# Editing a nanobody against a DUF3870 protein

The target is a DUF3870 domain-containing protein from Actinomycetes. The site spans an acidic strand-and-loop patch and a neighbouring stretch of helix and loop. Nothing here is measured: all structures and binding effects are predictions.

Target: MGREIIVTGYAKMPTGTMVRALYGTLAMGARVDIETHTIIEGWASLFAPQTQKWVSELLTGRNLMSDDTEFVDRIQRDYWGSAQGAICQCYRDMVRRYRETYARQEAGSTSQHGSTPATQTGDESPMP

Starting nanobody: EVQLVESGGGLVQAGGSLRLSCVASGIAIESHLMAWYRQPPGNERDWVATITKRTINYADSVKGRFTVSRDNAKNTLYLQMNSLEPEDTATYYCWDGKNKIWGQGTLVTVSS

Predicted complex (target, then binder):
């Protein structure tokens, strides 16, 4: 069975000198298939539901282990709002956290003994 | 039971083109998150491209050369590969992200 996890990323919203602006943290998250590193569903804590949906659709299907600049490029090109930089930073933070956490889980499972027996799970696995 | 069957692999000269097919049975793949992966000999499986209901995304290494499409009437996912390079040599796999199902793969060999 393909295992899924939740990974998040964070960035501070630009506060500008218009200090009455809300000081807050933008949060981004993704449900990720850990076998393929593919975002199955993504989200961000943006105020407008229309904007949340648009960003979610851009996140869906992206690979967190691939060198893929398209999300950031699309936000920089097509998101003409004050949260533009924060959205990009959230995404980068999420990618970094995914890669670091994934590496740590793999290293932890090896136990520092150098064992390498890769055992394919049998018929109960959804893998071919 | 859901199956994905890839076909269309083979030997091709560098600069050539090849079209891979992934035929799904047991489910309709319309609007599914579907992806192509490839595994070069002796290496880990690499992401190639993903198609969703609204988007198509490509790895930088194939952007501009590879095109993913879906034919709902034939329940088939395609990968059109142009300007092939020896580095594209790999076994190519189709994946349905909704059902977490892999195909068996089809081998593509690009000779220089």

Numbering is sequential along each chain, with no antibody scheme. Edits are always to the binder, and each variant is compared with the working design, the best so far.

## The strand patch and the helix

The first variant has isoleucine in place of Leu33, proline in place of Arg54 and methionine in place of Lys100. Leu33 (CDR1) rests on target Thr38 and Ile40, Arg54 (CDR2) salt-bridges target Glu57, and Lys100 (CDR3) salt-bridges target Glu4 and Asp33. Together the edits are predicted to compromise binding severely. No reliable pose emerges, perhaps because methionine cannot pair with acids or proline distorts CDR2.

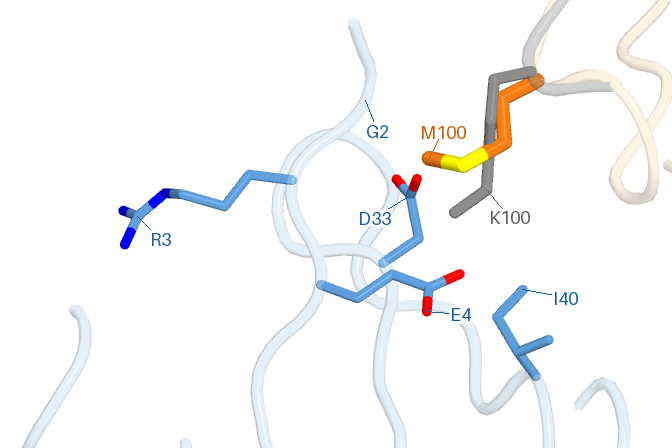
Methionine in place of Lys100, overlaid on the earlier pose near target Glu4 and Asp33, with the old side chain gray, the new orange and target residues blue. Here and below, any dashes link polar atoms that lie close in one sampled model; the text goes by what most predictions agree on, which may be fewer bonds.

Next come tyrosine in place of Trp95, which lies against target Asp33, Thr36 and Thr38, and arginine in place of Lys100. The pair appears highly detrimental to predicted binding. The pose is uncertain, and since charge is conserved, ring size or the shape of the cation may matter.

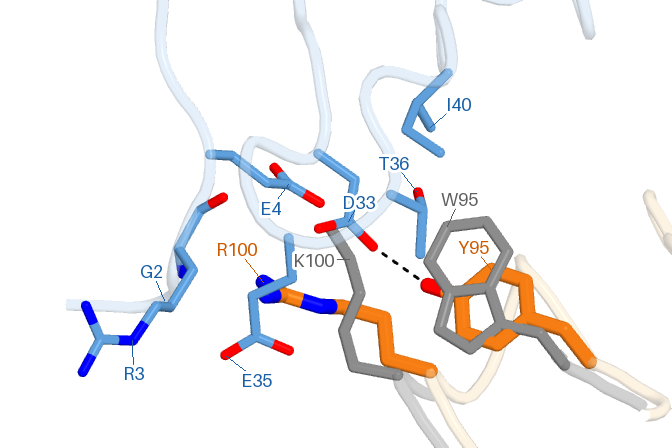
Tyrosine at 95 and arginine at 100, near target Glu4, Asp33 and Thr36.

Here we examine serine in place of Ala28, asparagine in place of His32 and serine in place of Arg54. Only Arg54 has a steady contact, with target Glu57. Predicted binding is essentially unaffected. Ser54 only grazes Glu57, and the others remain uninvolved. The salt bridge seems dispensable, possibly because arginine also sits near the target's positive Lys53.

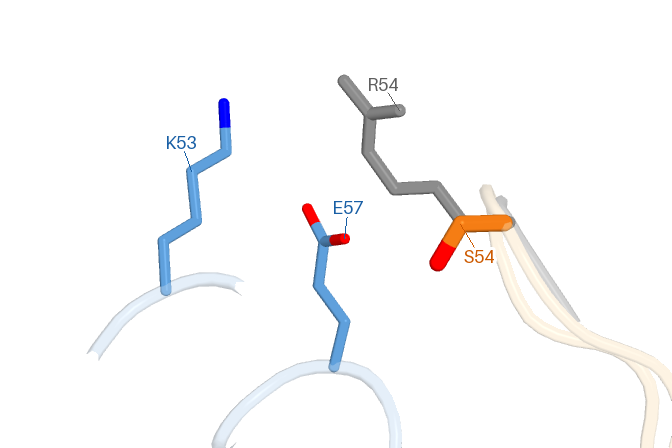
Serine in place of Arg54, near target Lys53 and Glu57.

Another variant has serine in place of Leu33, glutamine in place of Arg54 and histidine in place of Tyr58, which has no steady contact. Engineered into the working design, these greatly loosen modelled binding. No pose is dependable. Arg54 looks replaceable, so I suspect the loss of leucine's hydrophobic cover over target Ile40.

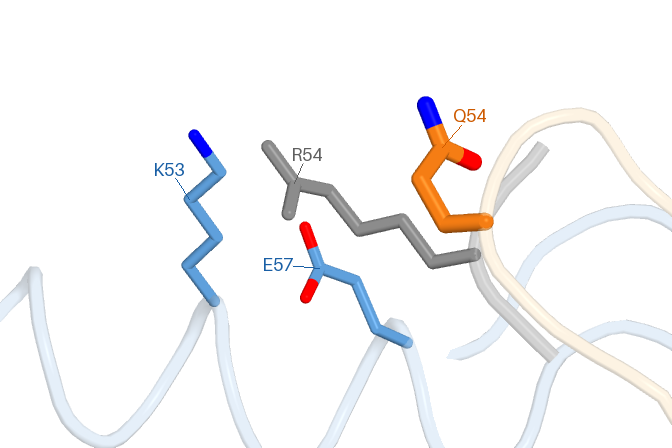
Glutamine in place of Arg54, overlaid on the earlier pose near target Lys53 and Glu57.

## CDR2 along the helix and loop

Thr50 hydrogen-bonds to the backbone of target Gly61, and Asn57 to target Arg62. Given histidine in place of Thr50 and leucine in place of Asn57, the variant is expected to fall far short of the working design. Its placement is unresolved. Histidine may crowd the glycine, and leucine's side chain cannot hydrogen-bond.

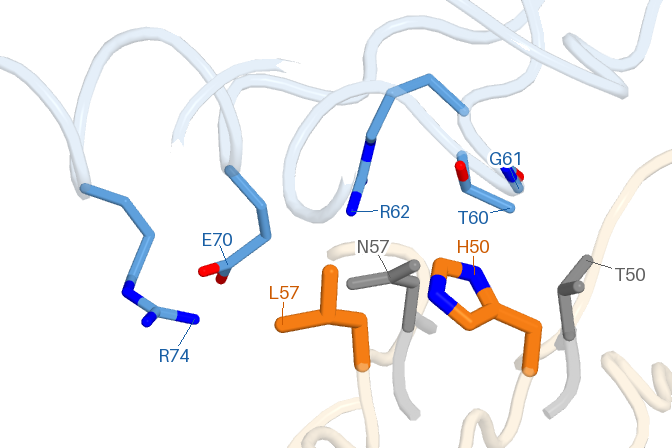
Histidine at 50 and leucine at 57, near target Gly61 and Arg62.

Now take lysine in place of Arg54 and asparagine in place of Thr55, which just brushes target Glu57 and Thr60. Benchmarked against the working design, this variant ranks higher for predicted binding and replaces it. Lys54 touches Glu57 without the salt bridge or the close approach to target Lys53, while Asn55 hydrogen-bonds to Glu57's backbone. Either change could help, although binder Lys100 stops packing against target Glu4.

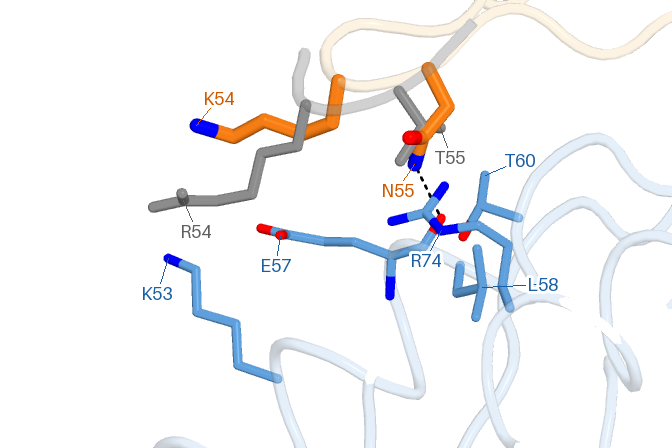
Lysine at 54 and asparagine at 55, near target Lys53, Glu57 and Thr60.

## Around the strand patch

This variant has leucine in place of Ala59, which skims target Ser66, and phenylalanine in place of Gly97, which has no steady contact. The calculations suggest compromised binding. Leu59 reaches target Asp67, and Phe97 covers target Thr36, Thr38 and Ile40. However, binder Leu33 loses Thr38 and Trp95 loses target Asp33, so the added bulk may displace useful packing.

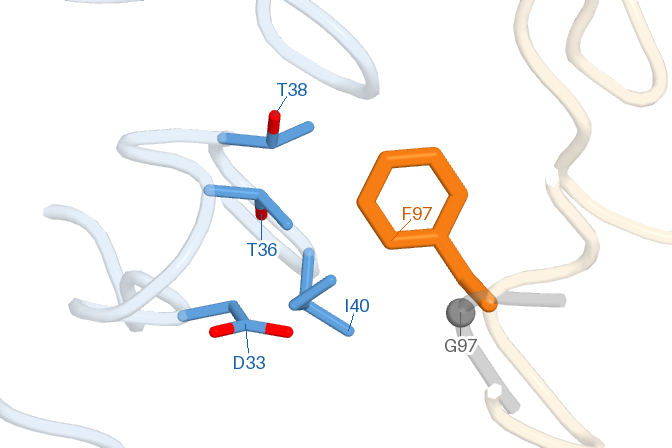
Phenylalanine in place of Gly97, near target Thr36, Thr38 and Ile40.

Leucine in place of Asn55, the backbone partner of target Glu57, comes with tyrosine in place of Trp95 on the strand patch. The combination appears very harmful to modelled binding. No convincing pose forms. Both Tyr95 variants fare badly, hinting that the larger indole is needed, though leucine also forfeits a hydrogen bond.

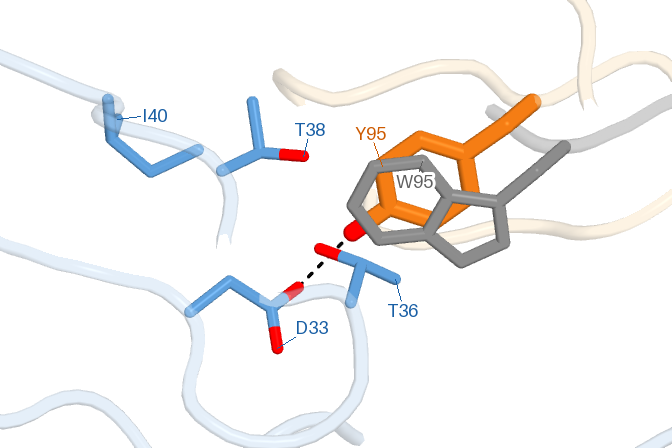
Tyrosine in place of Trp95, near target Asp33, Thr36 and Thr38.

## Between target Ile40 and Gly61

Consider histidine in place of Leu33, beside target Ile40, and arginine in place of Thr52, which sits against target Thr60. Predicted binding is sharply diminished. The pose is unreliable; both residues may be too large or polar for this surface.

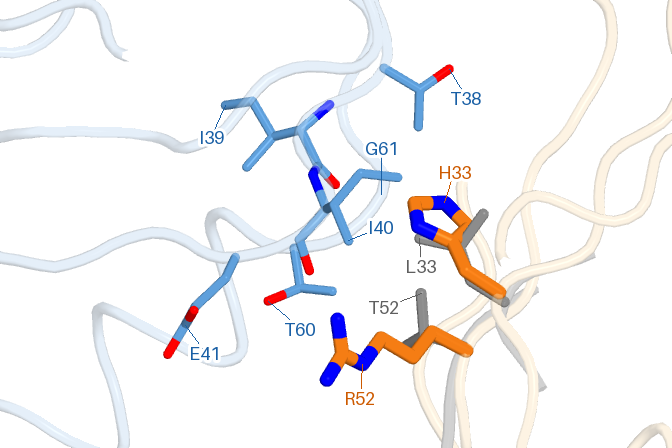
Histidine at 33 and arginine at 52, overlaid on the earlier pose near target Ile40 and Thr60.

The next edits are isoleucine in place of Leu33, valine in place of Thr50 and proline in place of Ala59, whose old side chains meet target Thr38 and Ile40, Gly61, and Ser66 respectively. In the working design, they loosen computed binding. Ile33 trades Thr38 for target Thr60, and Pro59 loses contact. Val50 still touches Gly61 but lacks the hydroxyl for a hydrogen bond, which may contribute, as may proline's rigidity.

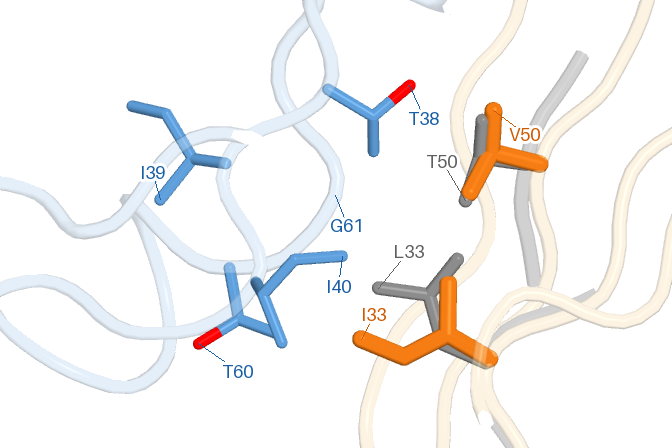
Isoleucine at 33 and valine at 50, near target Ile40, Thr60 and Gly61.

## Target Glu57 through Arg62

Lys54 rests on target Glu57, while Ile56 has no steady partner. With arginine in place of Lys54 and threonine in place of Ile56, the variant is expected to roughly equal the working design, which stays. The salt bridge returns, as does the proximity to target Lys53, and Thr56 stays uninvolved. This suggests Asn55 drives the earlier gain.

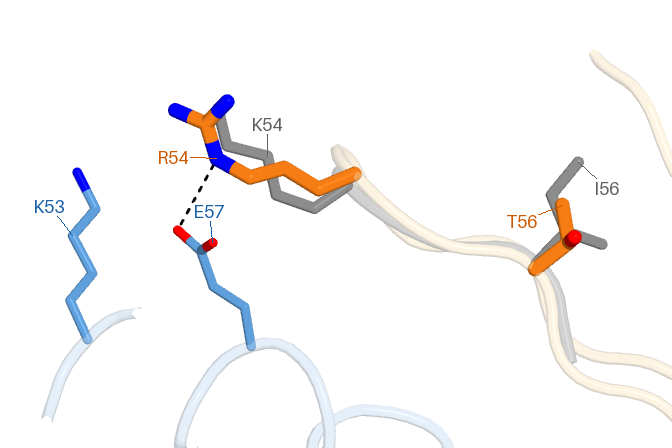
Arginine at 54 and threonine at 56, near target Lys53 and Glu57.

Isoleucine in place of Leu33, on the strand patch, is now paired with histidine in place of Asn57, which hydrogen-bonds to target Arg62. The variant ranks higher for predicted binding and becomes the working design. Ile33 again spans target Ile40 and Thr60. His57 keeps the Arg62 bond, adds another to Thr60's backbone and lies against target Gly61 and Arg62. A flat, polar ring plausibly suits this loop, though isoleucine may share the credit.

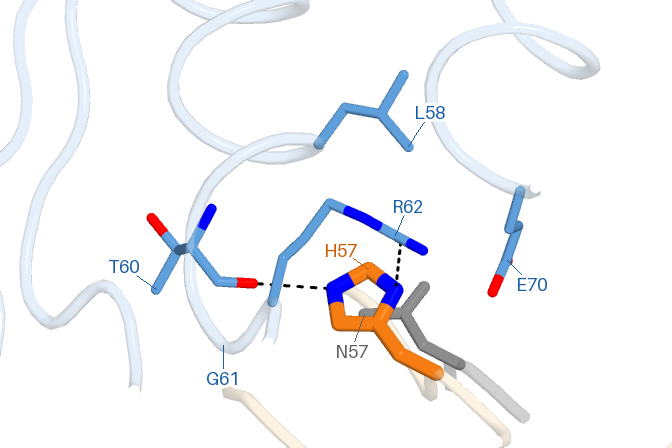
Histidine in place of Asn57, near target Thr60, Gly61 and Arg62.

Proline in place of Thr50 and arginine in place of His57 both alter residues touching target Gly61. According to the predictions, they badly compromise binding. No trustworthy pose remains. Proline may disturb the binder's strand, and arginine could be repelled by target Arg62.

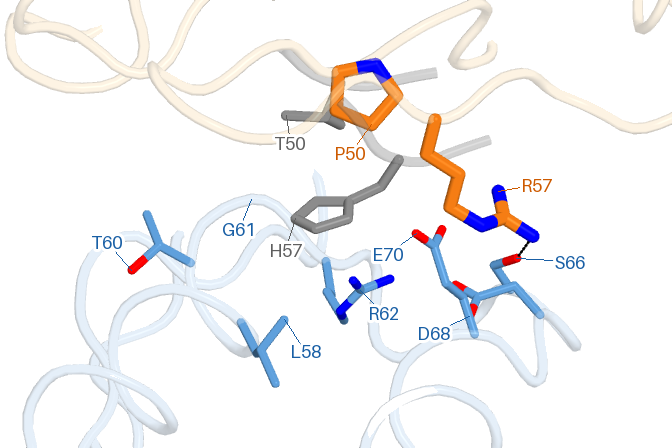
Proline at 50 and arginine at 57, near target Thr60, Gly61 and Arg62.

Then come serine in place of Ala28, aspartate in place of Ser31 and tryptophan in place of Lys54, of which only Lys54 has a steady partner, target Glu57. The set appears beneficial to predicted binding and is carried forward. Trp54 hydrogen-bonds to Glu57 and covers both it and target Thr60. Neither CDR1 edit makes steady contact, so the broad ring is the likeliest contributor.

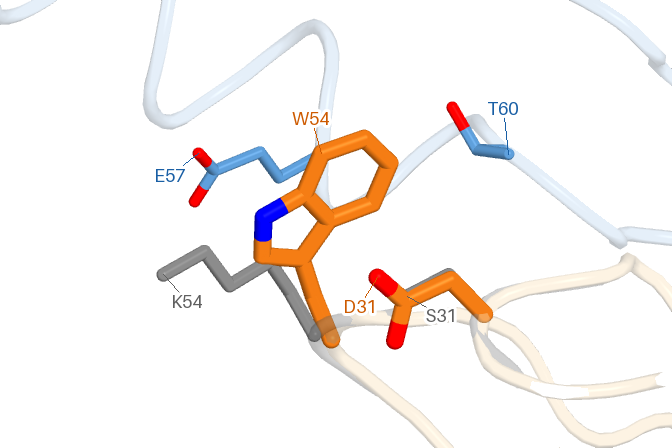
Tryptophan at 54 and aspartate at 31, with target Glu57 and Thr60.

Here the edits are glutamate in place of Thr52 and serine in place of His57, both neighbours of target Thr60. Modelled binding is greatly diminished. The pose is in doubt. Glutamate may bring charge into a snug spot, while serine is probably too short to replace histidine's contacts.

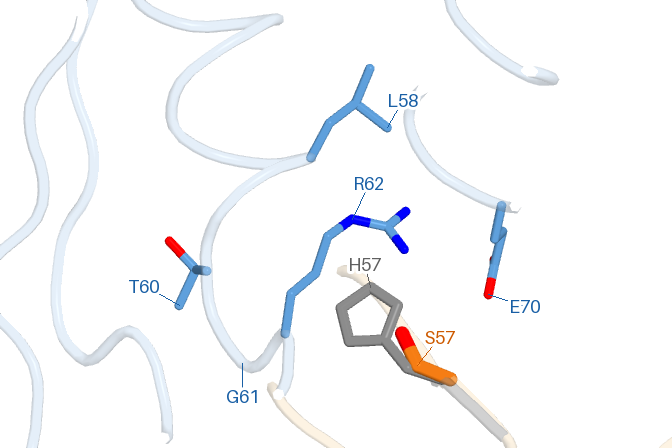
Serine in place of His57, overlaid on the earlier pose near target Thr60, Gly61 and Arg62.

Tyrosine in place of Trp54, over target Glu57 and Thr60, comes with threonine in place of Tyr58, which lightly touches target Asp68 and Glu70. These edits roughly preserve predicted binding, and the working design stays. Thr58 has no steady contact. Tyr54 keeps the packing without the hydrogen bond, suggesting aromatic coverage is what counts.

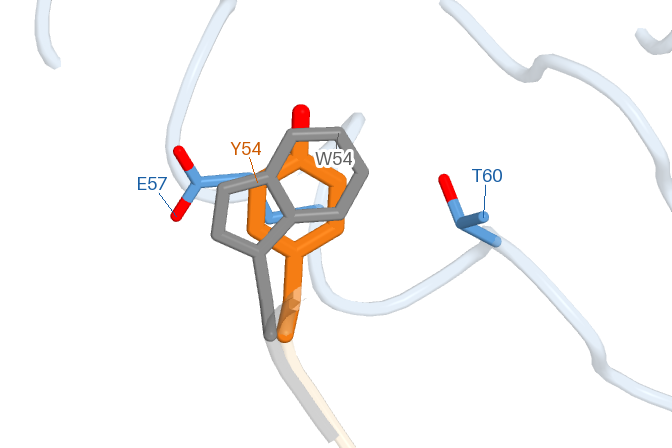
Tyrosine in place of Trp54, near target Glu57 and Thr60.

## The whole interface

The best design carries Ser28, Asp31, Ile33, Trp54, Asn55 and His57. It has a confidently modelled interface and is predicted to bind far better than the start.

Final nanobody: EVQLVESGGGLVQAGGSLRLSCVASGISIEDHIMAWYRQPPGNERDWVATITKWNIHYADSVKGRFTVSRDNAKNTLYLQMNSLEPEDTATYYCWDGKNKIWGQGTLVTVSS

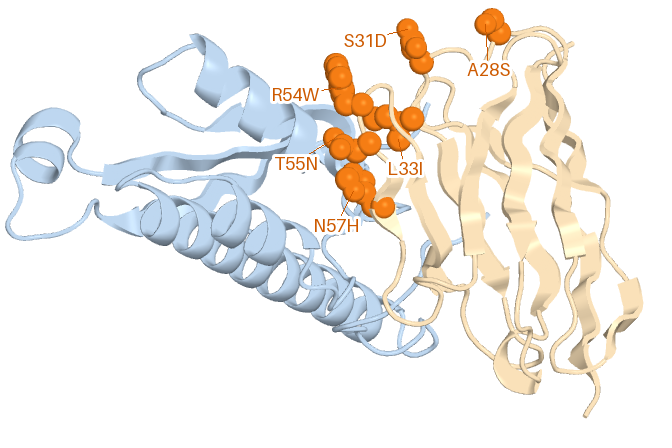
The final complex, with the target pale blue, the binder pale orange and side chains that differ from the start as orange spheres.

On the strand patch, the predictions favor keeping Trp95 against target Asp33, Thr36 and Thr38, Lys100 paired with target Glu4 and Asp33, and an aliphatic residue at 33 over target Ile40. The unedited framework residues Tyr37, Trp47 and Trp102 add packing.

Along target Glu57 to Arg62, they favor an aromatic at binder position 54, asparagine at 55 and histidine at 57 for backbone hydrogen bonds, and compact threonines at 50 and 52. They disfavor polar residues at 33, large or charged ones at 50 and 52, added bulk at 59 and 97, and proline in CDR2. Because the edits come in groups, each individual preference remains an inference.